# Nanobody substitutions against a putative S-adenosyl-L-methionine hydrolase

The target is a putative S-adenosyl-L-methionine hydrolase from Molineuxvirinae, or possibly one domain of it.

Target sequence: MFNTNAKFIVIASTFRFGASQAANIENHVEAHDTLTAHGFTHKDVLGFYKEDGAEVGNAELSLAIPCTTAAQIKSMARLFCGGYNQDCIAVWNRDSNTLWLADKEGHVFHTCGAMHMSKTLPDTQAWTYTGGFYFYAE

Starting nanobody, numbered sequentially along the chain: QVQLQESGGGLVQAGGSLRLSCAASGSISSIDGMGWYRQAPGKQREFVAISIDEDNFYAGSVKGRFTISRDNAKNTVYLQMNSLEPEDTAVYYCNVNPDKEKYWGQGTQVTVSA

Predicted starting complex, target first:
């Protein structure tokens, strides 16, 4: 699914609450260019999150970014949280098969659980869709 | 309230260099990032560079030619622009991102002649 040997996959978005669709797409394209310029491979994915008690969730364009070191993860936290004002980034540790959330300093503050893959829409509060599969943690 | 003062723009021949400065003042409790955007005539404003903590990020079109740095004691960000090309002609805007709010300067014109 991900064509990489990297230990970690960072999953993050540049979409901002209240921004126009055009501005959100522009930020996404900008992040693409920046990641490429800095030697990070990356892939478009669709991210979904439904808040507790909400009737509907939200889907938004996101990026999956292979990372091999903690320093790279910290740089991605700075870029998305500091540069694109996101609350956190998601980090999939592929060795332990665990999904984490990390803050703008790159500190893990939440463990979402083990990552699973499904061809059908999962009944979960969050998932990532790419390559015909849904990825979700529990 | 944040006020931004850009300086250092001007006219330069291709291959030349310029150094932009931007000082932030006012009620600044924290600054996550300080950076530069630019807008050429007839184009949308585009990202150039940003300094966040110990990391610097650059747009692909300027990486290797431009260097961002900052002096946190003075709340000042710099952009050293080398090997300038006519395509770098634009109004350059300073930006600071304290917490969840972005503040912009009034811009400084950079013109690169062939």
């Amino acid at each position: 699914m991900f064509n990489t040997n990297a230990k970690f996959i960072v999953i993050a978005s540049t979409f901002r609450f209240g921004a126009s669709q055009a501005a959100n797409i522009e930020n996404h394209v900008e992040a693409h260019d920046t990641l490429t310029a800095h030697g990070f491979t990356h892939k478009d994915v669709l991210g979904f999150y439904k808040e507790d008690g909400a009737e509907v969730g939200n889907a938004e364009l996101s990026l999956a970014i292979p990372c091999t070191t903690a320093a790279q993860i910290k740089s991605m936290a700075r870029l998305f949280c500091g540069g694109y004002n996101q609350d956190c980034i998601a980090v999939w540790n592929r060795d332990s098969n665990t999904l984490w959330l990390a803050d703008k300093e790159g500190h893990v503050f939440h463990t979402c659980g083990a990552m699973h893959m499904s061809k059908t829409l999962p009944d979960t509060q969050a998932w990532t869709y790419t390559g015909g599969f849904y990825f979700y943690a529990e | 309230q944040v006020q931004l003062q850009e300086s250092g723009g001007g006219l330069v021949q291709a291959g030349g260099s310029l150094r932009l400065s931007c000082a932030a003042s006012g009620s600044i409790s924290s600054i996550d990032g300080m950076g530069w955007y630019r807008q050429a005539p007839g184009k949308q404003r585009e990202f150039v560079a940003i300094s966040i903590d110990e990391d610097n990020f650059y747009a692909g079109s300027v990486k290797g030619r431009f260097t961002i740095s900052r002096d946190n004691a003075k709340n000042t960000v710099y952009l050293q622009m080398n090997s300038l090309e006519p395509e770098d002609t634009a109004v350059y805007y300073c930006n600071v991102n304290p917490d969840k709010e972005k503040y912009w300067g009034q811009g400084t014109q950079v013109t690169v002649s062939a």

All structures and binding effects described here are computed, and none has been measured.

## Design 1: E54S and P98M

In the nanobody's CDR2, E54 forms a salt bridge with target R78, while P98 in CDR3 has no steady contact with the target. With serine and methionine in their places, predicted affinity increases, and this design becomes the running best.

S54 hydrogen-bonds to R78, and M98 also makes no steady contact. Elsewhere, nanobody Q44 gains a hydrogen bond to target E26, and nanobody K102 gains one to the backbone of target G83. Position 54 apparently needs no negative charge, although the improvement cannot be assigned to either substitution alone.

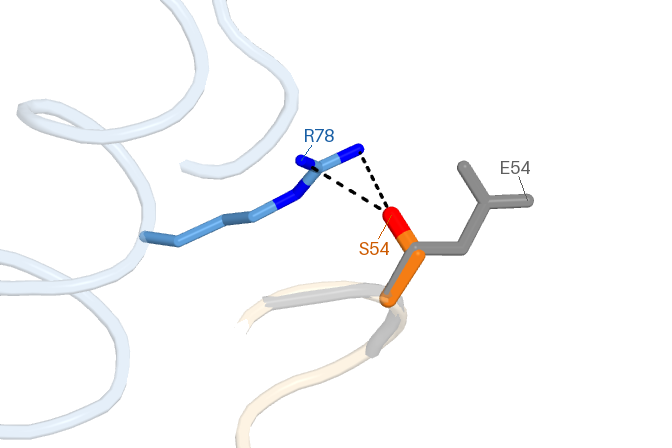
E54S beside target R78, with the old side chain in gray, the new one in orange and the target in blue. Each close-up shows one of several predicted models, with close polar atoms joined by dashes; some don't hold up in repeat predictions, and the text doesn't count them.

## Design 2: D53W and N56S

Both substitutions fall in CDR2, where D53 lies against target R78 and forms a salt bridge with it, and N56 just brushes target H38. The pair is predicted to weaken binding greatly relative to the running best.

W53 rests against target R78 and K104, and S56 remains only lightly in touch with H38. The bulky indole may be awkward between these long, charged side chains, but a cost from N56S cannot be excluded.

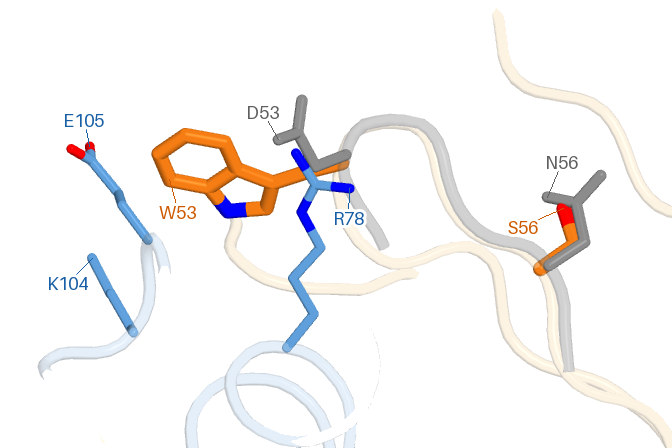
D53W and N56S with target R78, K104 and E105.

## Design 3: I52E and Y58G

In CDR2, I52 nestles against target R78 and G82, and Y58 hydrogen-bonds through its backbone to target H38. The calculation strongly disfavors replacing them with glutamate and glycine.

No reliable binding arrangement emerges, so there are no new contacts to interpret. Glutamate puts a charge where a branched hydrocarbon fitted, and glycine may loosen the backbone that meets H38. Either could be responsible.

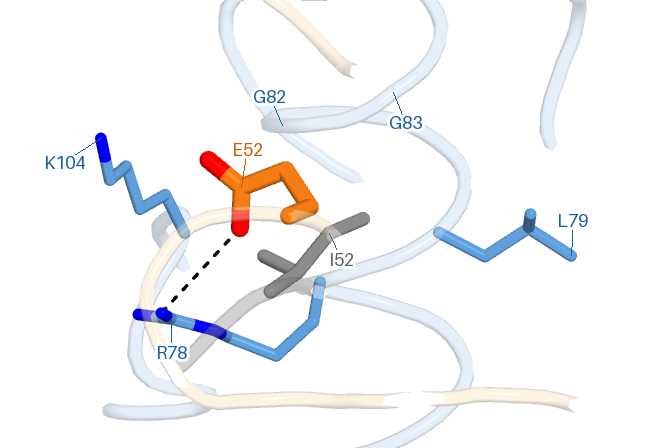
I52E with target R78, L79, G82, G83 and K104.

## Design 4: F57K

The ring of CDR2 residue F57 sits among T34, H38, S75 and L79, on the target's helices. With lysine here, predicted affinity decreases sharply.

The nanobody can no longer be placed with confidence, and this time a single substitution is responsible. A flexible, charged chain is probably a poor substitute for a flat, nonpolar ring in this partly enclosed site.

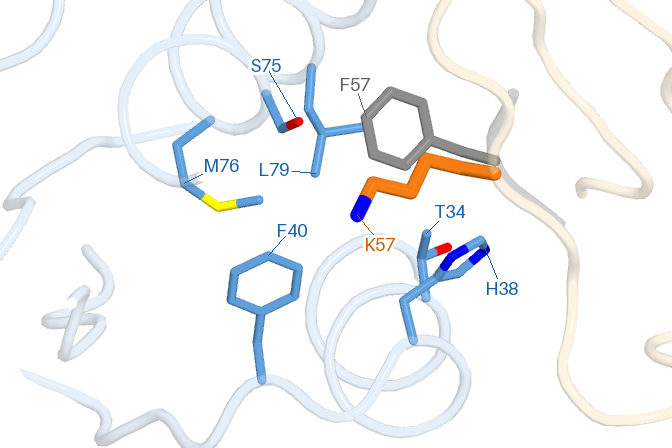
F57K laid onto the earlier design's pose, with target T34, H38, F40, S75, M76 and L79.

## Design 5: Y58R and K102L

Nanobody Y58 supplies the backbone hydrogen bond to target H38, and K102 in CDR3 bonds to the backbone of target G83. Arginine and leucine at these positions are heavily disfavored by the calculation.

The modelled complex is too uncertain to read. Leucine has no side-chain hydrogen-bond donor, while arginine might disturb how the backbone at 58 is held, but these effects cannot be separated.

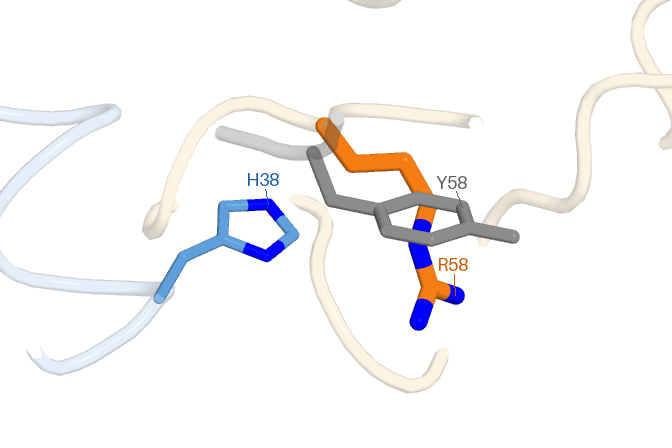
Y58R near target H38.

## Design 6: D55T

D55 in CDR2 lies against target S75 and R78, hydrogen-bonding to the serine and forming a salt bridge with the arginine. Changing it to threonine is predicted to weaken binding substantially.

T55 manages only a hydrogen bond to R78, and nanobody Q44 also loses its bond to target E26. The likely reason is that a carboxylate can accept a hydrogen bond from S75 while pairing with the charge of R78, a double role that threonine does not reproduce.

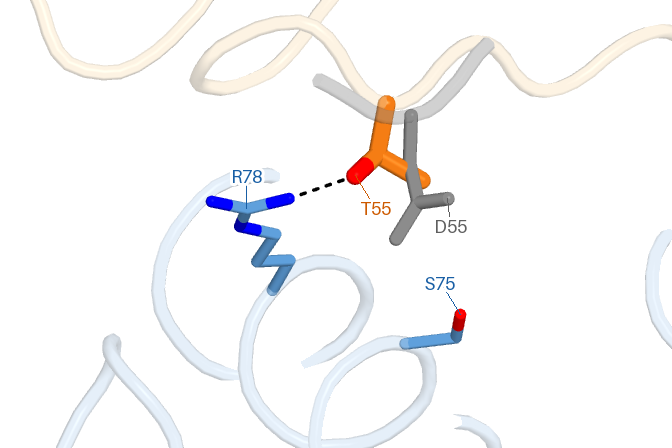
D55T with target S75 and R78.

## Design 7: I50V and F57Y

I50 in CDR2 grazes target G83, and F57 occupies the site formed by target T34, H38, S75 and L79. One substitution removes a carbon and the other adds a hydroxyl. Predicted affinity decreases steeply.

No dependable pose is found. The hydroxyl may not fit the site around the ring, or valine may give the loop less support; this pair alone cannot tell us which.

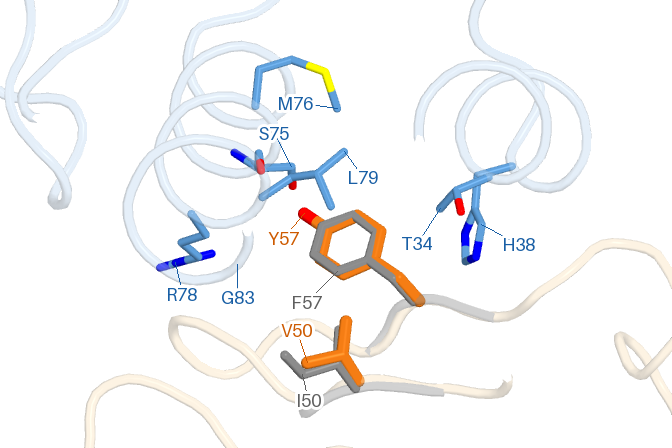
F57Y and I50V laid onto the earlier design's pose, with target T34, H38, S75, M76, R78, L79 and G83.

## Design 8: N97D

In the running best, CDR3 residue N97 hydrogen-bonds to the backbone of target G82 and G83. Aspartate has nearly the same shape, and the calculation disfavors it by a wide margin.

The binding mode becomes uncertain. Backbone carbonyls near the end of a helix need hydrogen-bond donors, which asparagine's amide provides and aspartate's carboxylate does not. That plausibly explains why matching the shape is not enough.

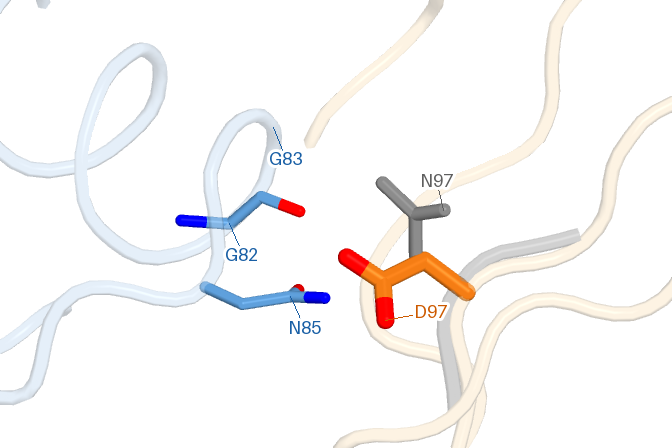
N97D laid onto the earlier design's pose, with target G82, G83 and N85.

## Design 9: D55F and F57H

Nanobody D55 links target S75 and R78, and nearby F57 meets target T34, H38, S75 and L79. Phenylalanine at 55 with histidine at 57 is predicted to make binding much weaker.

The prediction settles on no clear arrangement. Position 55 loses its carboxylate and position 57 receives a smaller, more polar ring. Both positions have already proved sensitive on their own, so both may contribute.

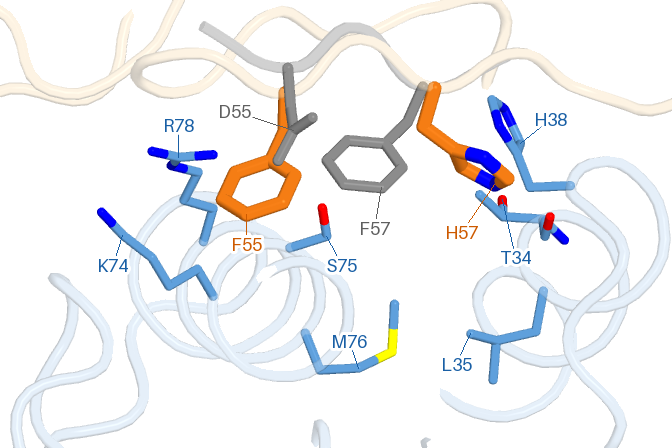
D55F and F57H laid onto the earlier design's pose, with target T34, L35, H38, K74, S75, M76 and R78.

## Design 10: I50L and F57H

Here histidine at nanobody position 57 is paired with leucine at 50, where isoleucine lightly touches target G83. Again, predicted affinity decreases markedly.

The placement of the nanobody is unresolved. Since D55 is intact, suspicion falls on histidine as a poor stand-in for phenylalanine against target T34 and L79, although I50L could also matter.

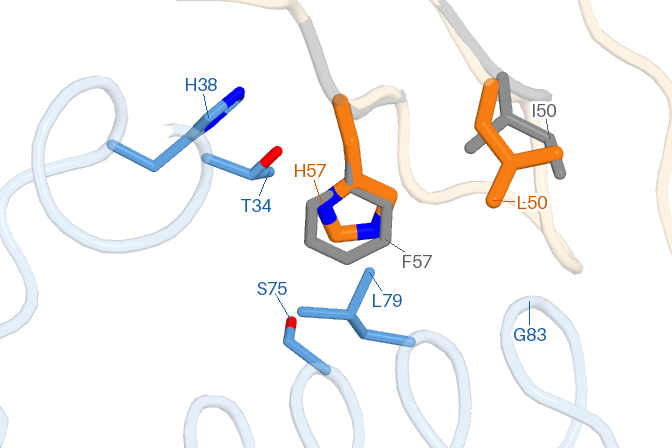
F57H and I50L laid onto the earlier design's pose, with target T34, H38, S75, L79 and G83.

## Design 11: K100L and E101Q

In CDR3 of the running best, K100 forms a salt bridge with D87 in a target loop, and E101 makes glancing contact with target N85. Neutralizing both is strongly disfavored by the calculation.

No trustworthy complex results. Leucine cannot pair with D87, which is the more obvious loss, but the charge of E101 might also help organize CDR3.

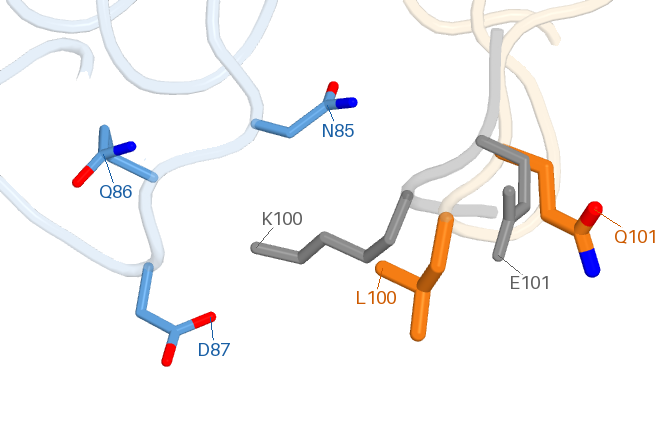
K100L and E101Q laid onto the earlier design's pose, with target N85, Q86 and D87.

## Design 12: I52V and N97D

Valine shortens nanobody I52, which rests on target R78 and G82, and aspartate replaces N97, the partner of the target backbone at G82 and G83. The combination is predicted to weaken binding severely.

The pose is again in doubt. N97D alone already does this, so we learn little about valine except that it does not compensate.

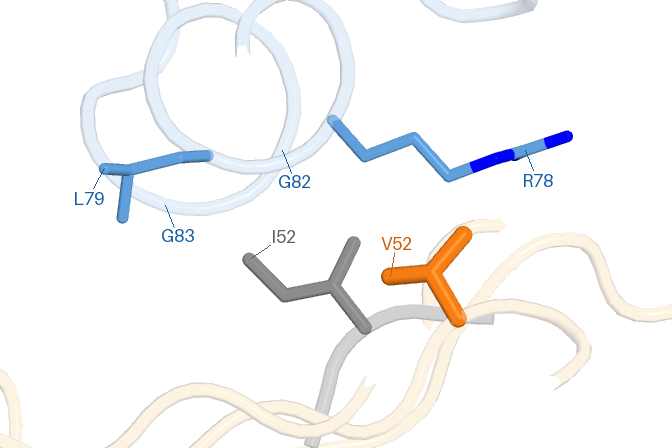
I52V with target R78, L79, G82 and G83.

## Design 13: I50R and K100S

Nanobody I50 sits at the edge of contact with target G83, and K100 pairs with target D87. With arginine and serine in their places, predicted affinity decreases a great deal.

There is no reliable interface to inspect. Serine gives up the salt bridge, and arginine adds bulk and charge close to the target backbone. A positive charge at 100 looks useful, but neither replacement of K100 is tested alone.

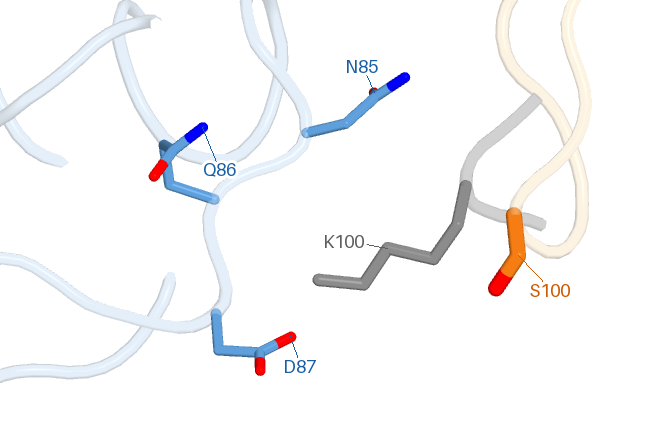
K100S laid onto the earlier design's pose, with target N85, Q86 and D87.

## Design 14: D55P and Y58F

Proline replaces nanobody D55, the partner of target S75 and R78, while phenylalanine removes the hydroxyl from Y58, whose backbone bonds to target H38. The calculation disfavors this design heavily.

F58 keeps the backbone bond, but P55 merely leans on S75. Nanobody D53 loses its contact and salt bridge with R78, and S54 now bonds to that arginine through its backbone instead of its side chain. Proline probably both removes an anchor and reshapes the loop, though Y58F may share the cost.

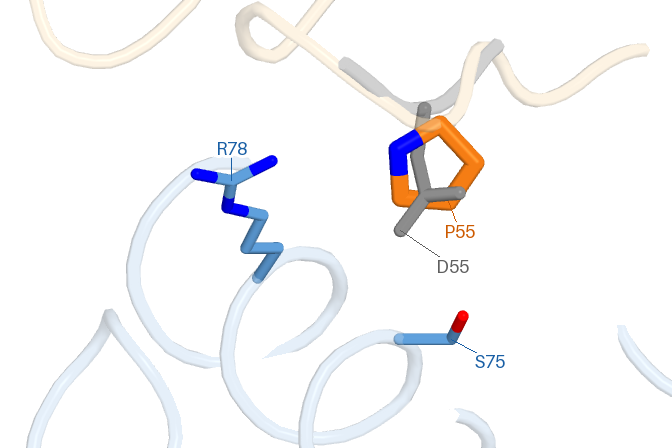
D55P with target S75 and R78.

## Design 15: F57Y

This design adds only a hydroxyl to nanobody F57, at the tip of the ring that lies among target T34, H38, S75 and L79. It is predicted to weaken binding drastically.

No convincing pose remains, so F57Y is enough to account for design 7 without I50V. Taken with the lysine and histidine designs, this suggests a snug site with little tolerance for polar groups.

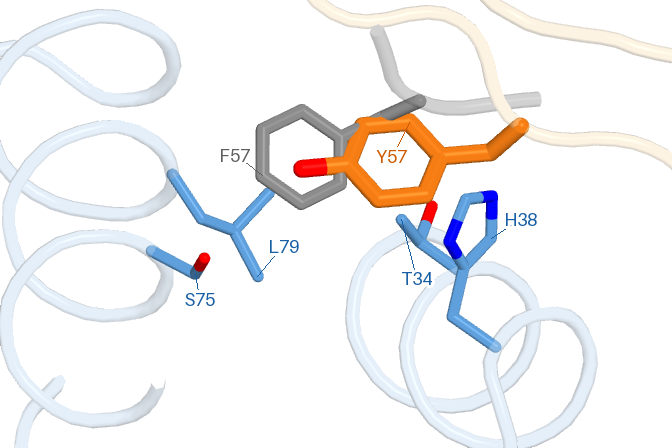
F57Y with target T34, H38, S75 and L79.

## Design 16: N97R

Arginine replaces nanobody N97, which hydrogen-bonds to the backbone of target G82 and G83. Predicted affinity decreases considerably.

R97 lies against G83 and bonds to its backbone, but the bond to G82 is gone. Nanobody Q44 loses its bond to target E26, while D53 and F57 lose close contact with target R78 and S75, respectively. Arginine can donate hydrogen bonds, but its length probably pushes the nanobody out of register. This position seems to need a donor that is also compact.

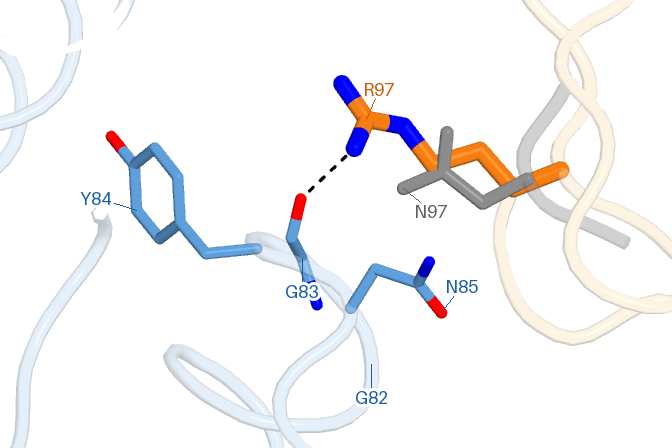
N97R with target G82, G83, Y84 and N85.

## Design 17: D53G

Glycine removes the side chain of nanobody D53, which rests against target R78 and forms a salt bridge with it. The calculation favors this substitution, and the design becomes the running best.

G53 only skims R78, while S54 and D55 keep their bonds to it. The contacts do not explain the gain; glycine may let the loop turn more easily or relieve repulsion between neighboring acids. The salt bridge is evidently dispensable, so its loss is an unlikely explanation for design 2.

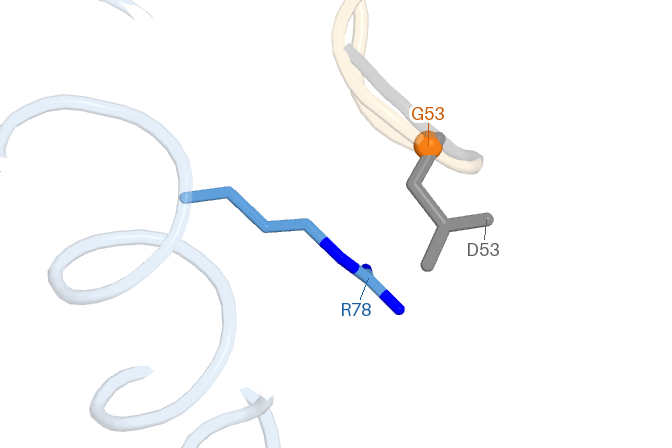
D53G beside target R78.

## The final design

Design 17 is the best overall. It carries D53G, E54S and P98M, has a confidently modelled interface, and is predicted to bind much more strongly than the starting nanobody.

Final sequence: QVQLQESGGGLVQAGGSLRLSCAASGSISSIDGMGWYRQAPGKQREFVAISIGSDNFYAGSVKGRFTISRDNAKNTVYLQMNSLEPEDTAVYYCNVNMDKEKYWGQGTQVTVSA

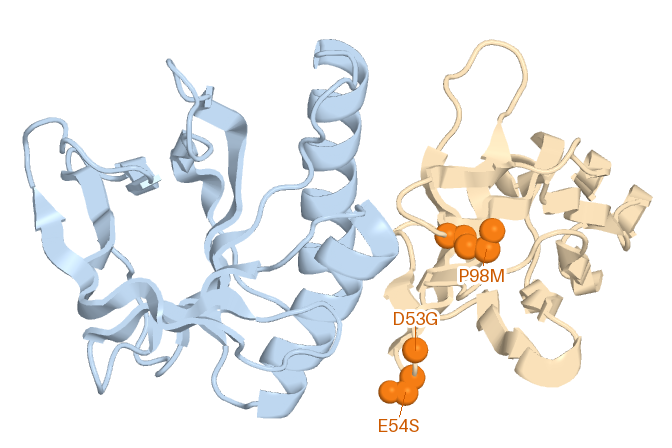
The final complex, with the target in pale blue, the nanobody in pale orange and the side chains that differ from the start as orange spheres.

## What this target wants from a binder

The predictions favor phenylalanine at nanobody position 57, against target T34, H38, S75 and L79; aspartate at 55, joining target S75 and R78; and asparagine at 97, facing the target backbone at G82 and G83. Single substitutions support each of these choices. Around R78, they favor the acid at 55 with small, neutral neighbors, G53 and S54, although serine is tested only together with P98M.

Nanobody I50, I52, Y58, K100 and K102 are reasonable to keep, on weaker evidence because they change only in pairs. I52 provides nonpolar contact with target R78 and G82, the backbone of Y58 meets target H38, and the lysines reach target D87 and G83, respectively.

Other modelled contacts are never tested by substitution. Nanobody D32 pairs with target K104, and the framework contributes Y37 and F47 at target E30, Q44 at E26, G60 at D33, and K63 at A37 and H38.

The predictions argue against polar or charged replacements at nanobody position 57, losing the carboxylate at 55, an acid or a long side chain at 97 and, more tentatively, bulk at 53. They favor a close local fit over simply having more salt bridges.